Designing an antibody Fv against a bacterial DRBM domain-containing protein

The target, possibly one domain of the full protein: MNTLSYLQFFEGLAEKMQGSFSTERVSSKLVHPGDDGVQYTYRCWFEDNDISVVGQGQSRKEALHSLYRKLHKFS

The starting Fv: VH: QVQLVQSGAEVKKPGSSVKVSCKTSGGTSTDYSINWVRQAPGQGPEWMGRVKLDSGSANYAQKFQGRITITADKSTSTAYMELSSLTSEDTAIYYCARVQKPEHNRYFAYWGQGTLVTVSS VL: QSVLTQPPSASGTPGQRVTISCSGSSSDVDFVNINWYQHLPGTAPKLLMSSGDVRASGVPARFSGSKSGTSASLAISGLRSEDEADYYCASWGNLDNPFVFGGGTKLTVL

The site spans the target's D48–I51 loop, its flanking strands, and helical residues including M17 and R69–L71. Heavy-chain loops meet the acidic stretch around target D50, while light-chain loops cover the neighbouring surface. Numbering is sequential along each chain. All structures and binding outcomes here are predicted by computation, not measured. Each round is compared with the parent, the best design so far.

Round 1 is heavy-chain K52→R in CDR-H2, where the lysine grazes target M17 and D48. The ranking hardly moves, and the parent stays. Arginine keeps the charge and only brushes target Q18 and N49.

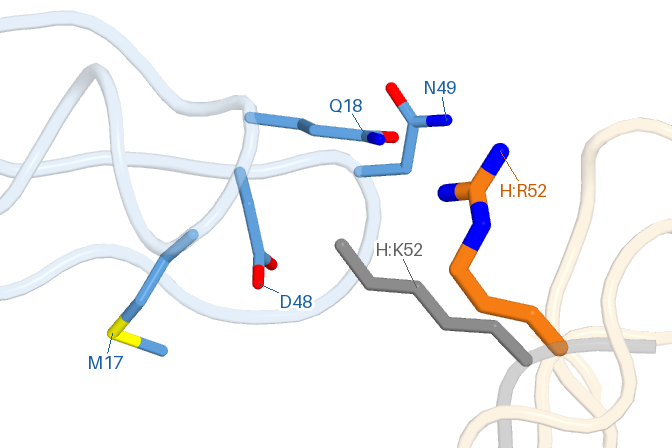
Heavy-chain K52→R near target M17, Q18, D48 and N49, with the old side chain gray, the new one orange and the target blue. Dashes in these pictures mark polar contacts in a single prediction; the text counts only contacts that most of the models share.

Round 2 pairs heavy-chain R106→Y with light-chain F99→L. The arginine, in CDR-H3, hydrogen-bonds to the backbone of target D48 and N49 and lies against D50–S52; the phenylalanine, in CDR-L3, skims target D50. The pair ranks worse, with no reliable pose. Losing a cation beside an acidic loop is a plausible cause, but neither swap is tested alone.

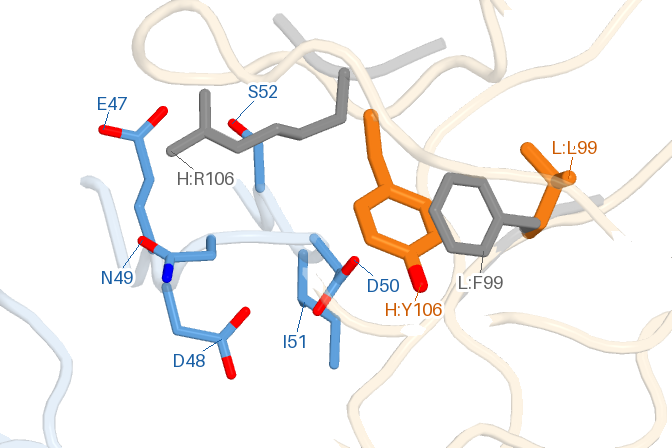
Heavy-chain R106→Y and light-chain F99→L, laid onto the parent's pose beside target E47–S52.

Round 3 makes light-chain V29→E, at a CDR-L1 position with no lasting target contact. The modelled interface improves, and this becomes the parent. Glutamate finds no steady partner either, so the contacts leave the gain unexplained.

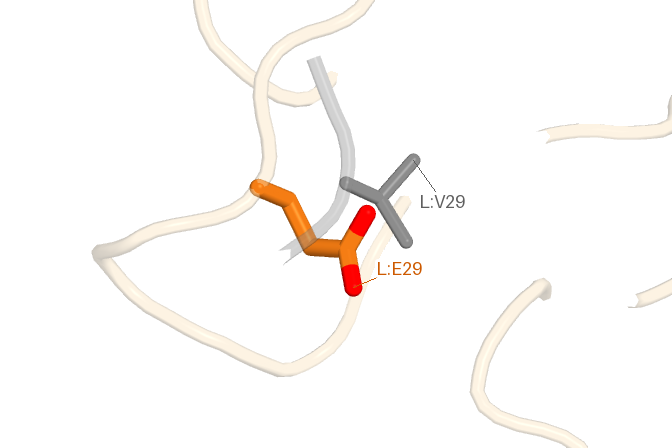
Light-chain V29→E, with no target residue close enough to draw.

In round 4, light-chain D96→T replaces a CDR-L3 aspartate that just reaches target K73. It ranks worse. Threonine rests against target F74, but perhaps that cannot repay the loss of a negative charge near the lysine.

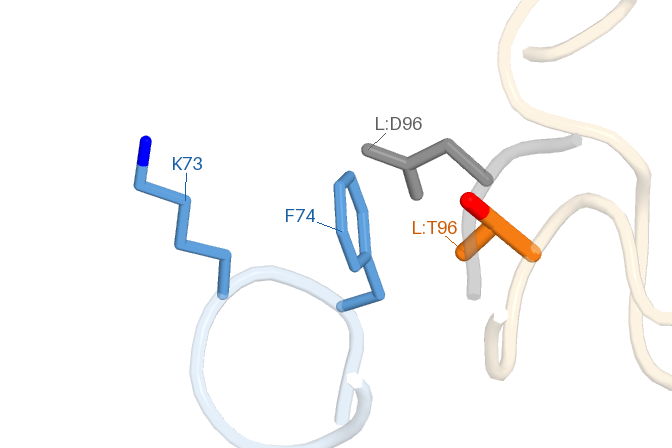
Light-chain D96→T beside target K73 and F74.

Round 5 tries light-chain D30→H in CDR-L1, where the aspartate touches and hydrogen-bonds to target Q56. The modelled interface deteriorates. Histidine holds no steady contact and heavy-chain contacts rearrange, suggesting that the short acid helps seat the Fv.

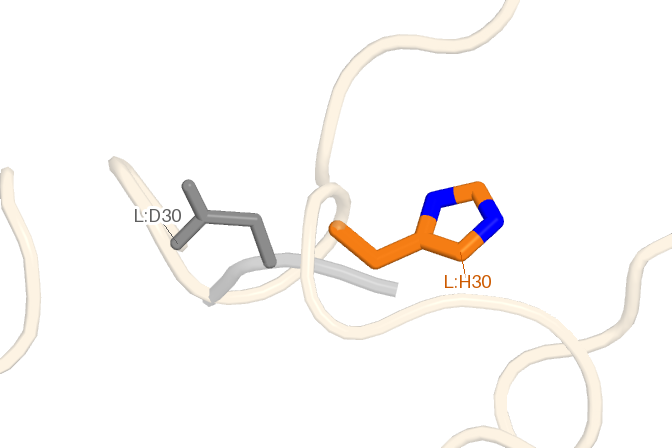
Light-chain D30→H, with the old binder laid onto the new pose and no target residue near enough to draw.

Round 6 is heavy-chain D31→I in CDR-H1, whose backbone hydrogen-bonds to target N49. This ranks worse. The bond disappears and isoleucine scarcely meets N49, so a branched hydrocarbon seems ill suited to this polar edge.

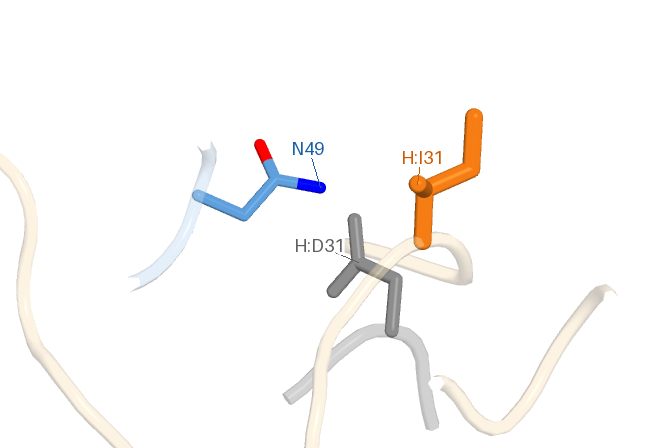
Heavy-chain D31→I beside target N49.

Round 7 combines heavy-chain K52→R and K101→H. In this parent K52 forms a salt bridge with target D50, and K101, in CDR-H3, touches and hydrogen-bonds to target N49. The pair ranks better, and both swaps carry forward. The pose shifts: R52 hydrogen-bonds to target Q18, H101 lies against N49, and heavy-chain N35 and R50 gain a hydrogen bond to target D50 and a salt bridge to D48, respectively. A better fit around the loop may be responsible, though this round cannot separate the swaps.

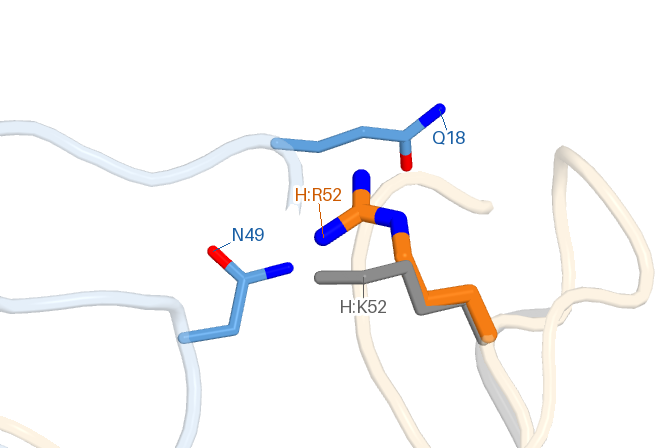
Heavy-chain K52→R near target Q18 and N49, with the old binder laid onto the new pose.

Round 8 brings heavy-chain S33→D and R50→S. The serine, in CDR-H1, hydrogen-bonds to target D50, and the arginine, in CDR-H2, pairs with target D48 and D50. The design ranks far worse and has no dependable pose. Together the swaps remove a cation and add an acid opposite acids, which probably causes repulsion.

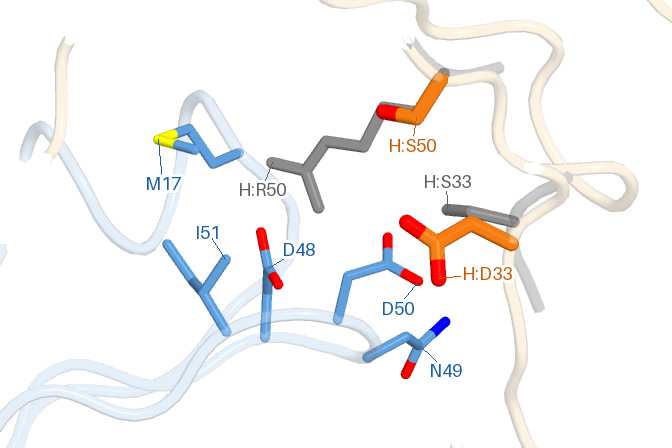
Heavy-chain S33→D and R50→S, laid onto the parent's pose near target M17 and D48–I51.

Round 9 tests heavy-chain D31→N, again at the backbone hydrogen bond to target N49. The modelled interface deteriorates sharply. That bond survives, while light-chain E29 loses a salt bridge it has acquired with target R69. Both replacements of D31 remove its charge, which may matter, but local contacts do not explain so large a drop.

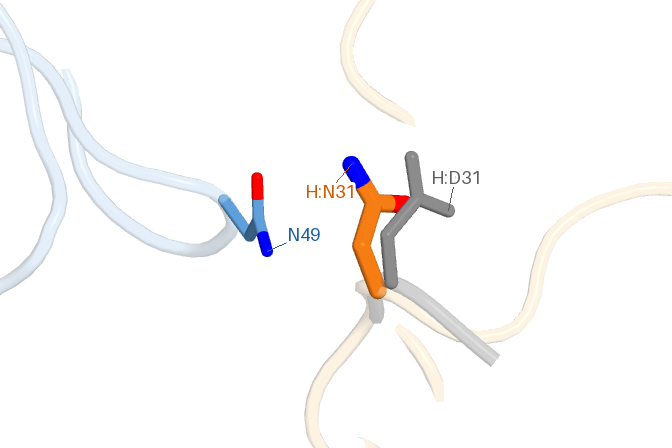
Heavy-chain D31→N beside target N49.

Round 10 makes light-chain P98→I, where the CDR-L3 proline sits against target I51. It ranks far worse, and no trustworthy pose emerges. Since isoleucine is also hydrophobic, the likelier loss is the loop shape that proline imposes.

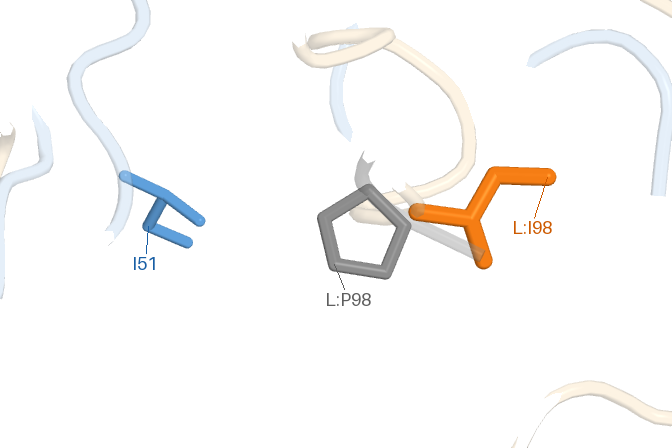
Light-chain P98→I, laid onto the parent's pose beside target I51.

Round 11 is light-chain D30→R; the aspartate now forms salt bridges with target K70 and K73. The ranking is far worse. Arginine keeps no steady contact and is presumably repelled by the lysines. As with histidine, giving up this acid is costly.

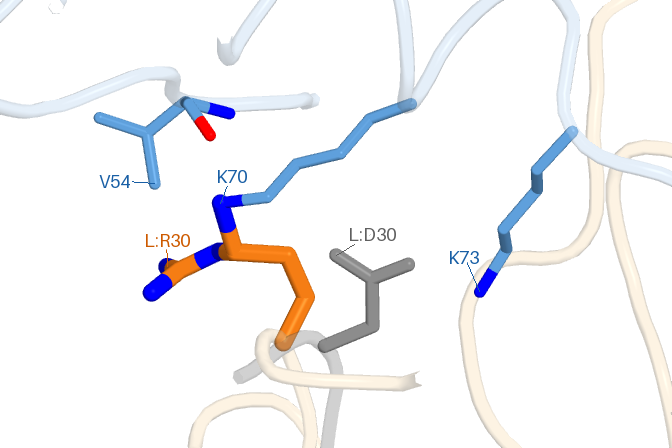
Light-chain D30→R near target V54, K70 and K73.

Round 12 reverts heavy-chain R52→K, where the arginine hydrogen-bonds to target Q18. The ranking is essentially level, so arginine stays. Lysine still touches Q18 and pairs with target D48. Either cation seems to serve, which argues against R52 alone driving round 7.

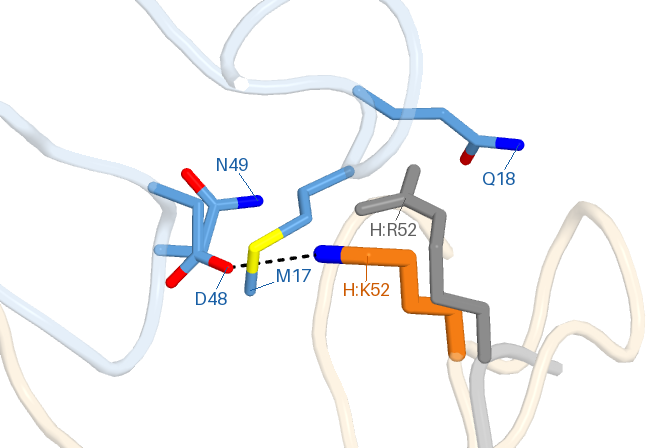
Heavy-chain R52→K near target M17, Q18, D48 and N49.

Round 13 tries light-chain G93→L, at a CDR-L3 glycine lightly touching target K70 and K73. The modelled interface deteriorates markedly. Leucine only grazes target V53 and K70, the pose moves, and light-chain W92 and E29 lose their bonds to target K70 and R69. The loop may need glycine's small size or backbone freedom.

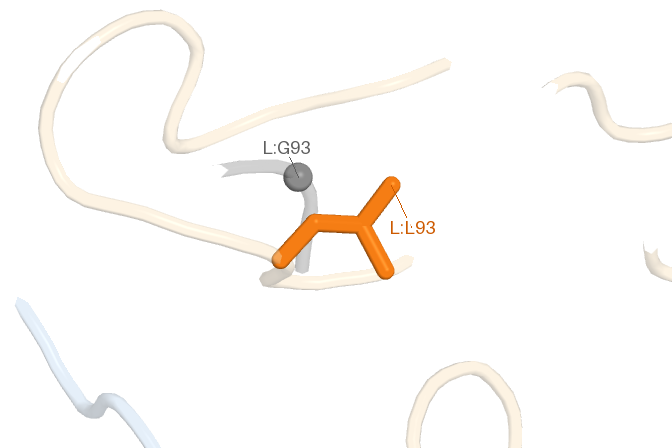
Light-chain G93→L, with the old binder laid onto the new pose and no target residue within drawing range.

In round 14, heavy-chain S33→N replaces the serine hydrogen-bonded to target D50. It ranks about the same, and serine is kept. Asparagine preserves the bond and adds some packing, so a small neutral donor appears sufficient.

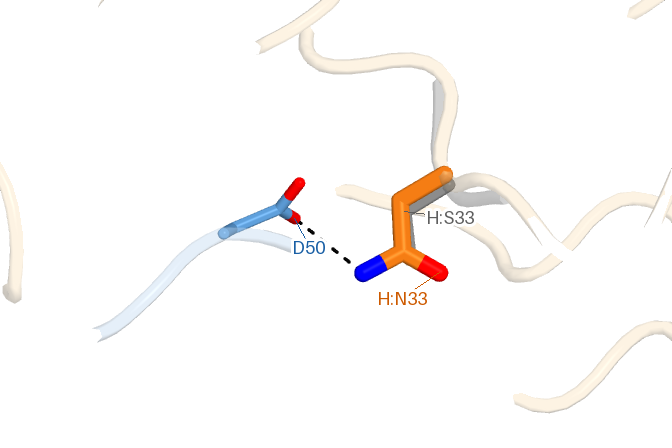
Heavy-chain S33→N beside target D50.

Round 15 is light-chain L95→E. This CDR-L3 leucine nestles among target L13, M17 and L71, with a main-chain hydrogen bond to L71. The variant ranks far worse, without a credible pose. Burying a carboxylate among hydrophobic side chains is the likely penalty.

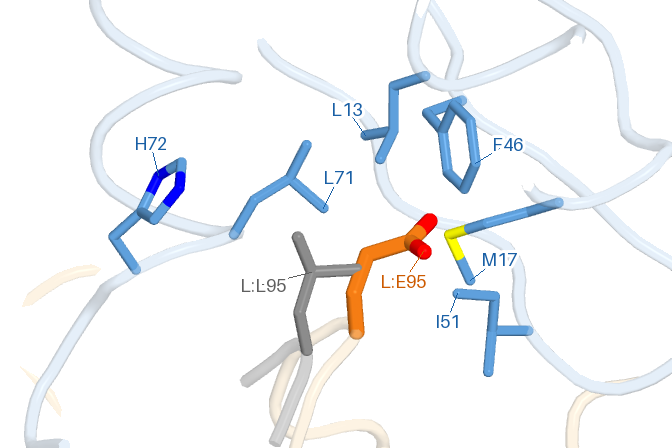
Light-chain L95→E, laid onto the parent's pose among target L13, M17, F46, I51, L71 and H72.

Round 16 makes light-chain W92→N. The CDR-L3 tryptophan covers target I51, V53 and L71 and hydrogen-bonds to the K70 backbone. The modelled interface improves, giving a new parent. Asparagine merely brushes target S52, but the pose shifts: light-chain V32 settles onto target R43 and W45, and heavy-chain R106 bonds to the N49 backbone. Removing bulk may let the surrounding loops sit better.

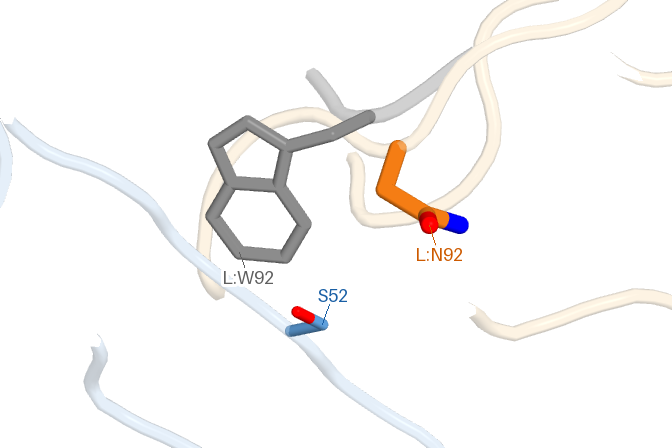
Light-chain W92→N near target S52, with the old binder laid onto the new pose.

Round 17 pairs heavy-chain H101→K with light-chain L95→I. The histidine leans on target N49, and the leucine contacts target M17, F46, I51, V53, L71 and F74. The ranking barely changes, and neither swap is kept. Lysine regains its hydrogen bond to N49, isoleucine retains the hydrophobic contacts except V53, and heavy-chain R106 loses a salt bridge to target E47. Both swaps look tolerable, although opposing effects could cancel.

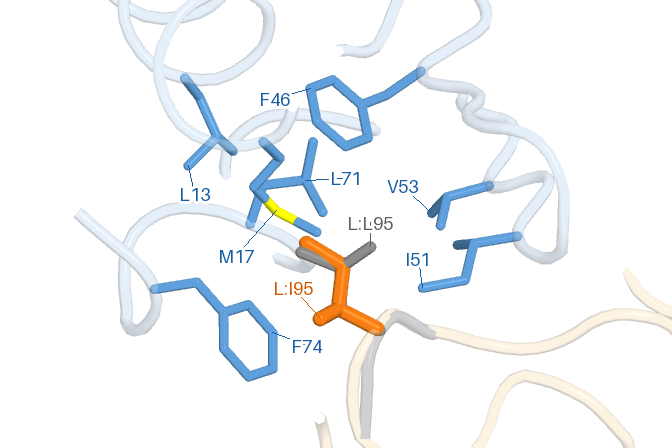
Light-chain L95→I among target L13, M17, F46, I51, V53, L71 and F74.

The best design comes from round 16 and carries heavy-chain K52→R and K101→H with light-chain V29→E and W92→N. It ranks far better than the start, and its interface is predicted with confidence.

Its sequence: VH: QVQLVQSGAEVKKPGSSVKVSCKTSGGTSTDYSINWVRQAPGQGPEWMGRVRLDSGSANYAQKFQGRITITADKSTSTAYMELSSLTSEDTAIYYCARVQHPEHNRYFAYWGQGTLVTVSS VL: QSVLTQPPSASGTPGQRVTISCSGSSSDEDFVNINWYQHLPGTAPKLLMSSGDVRASGVPARFSGSKSGTSASLAISGLRSEDEADYYCASNGNLDNPFVFGGGTKLTVL

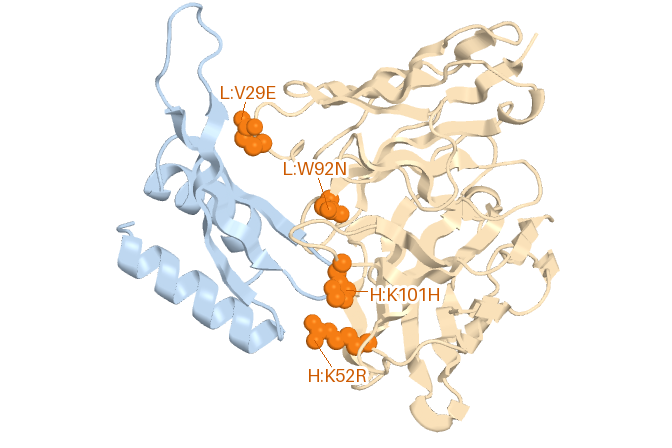
The final complex, with the target pale blue, the binder pale orange and side chains that differ from the start as orange spheres.

The predictions favor a binder that surrounds the target's E47–D50 stretch with cations and hydrogen-bond donors: arginine at heavy-chain 50 and 106, arginine or lysine at 52, and serine or asparagine at 33. Against the target's basic R69, K70 and K73 they favor acids, light-chain D28, D30 and D96. Light-chain E29 and heavy-chain D31 are also preferred, for less clear reasons.

The hydrophobic patch around target M17, F46, I51, L71 and F74 is best met by leucine, or probably isoleucine, at light-chain 95, with G93 and P98 retained in that loop and the smaller asparagine in place of tryptophan at 92. The models disfavor an acid in this patch, bulk at light-chain 93, and like charges facing each other across the interface.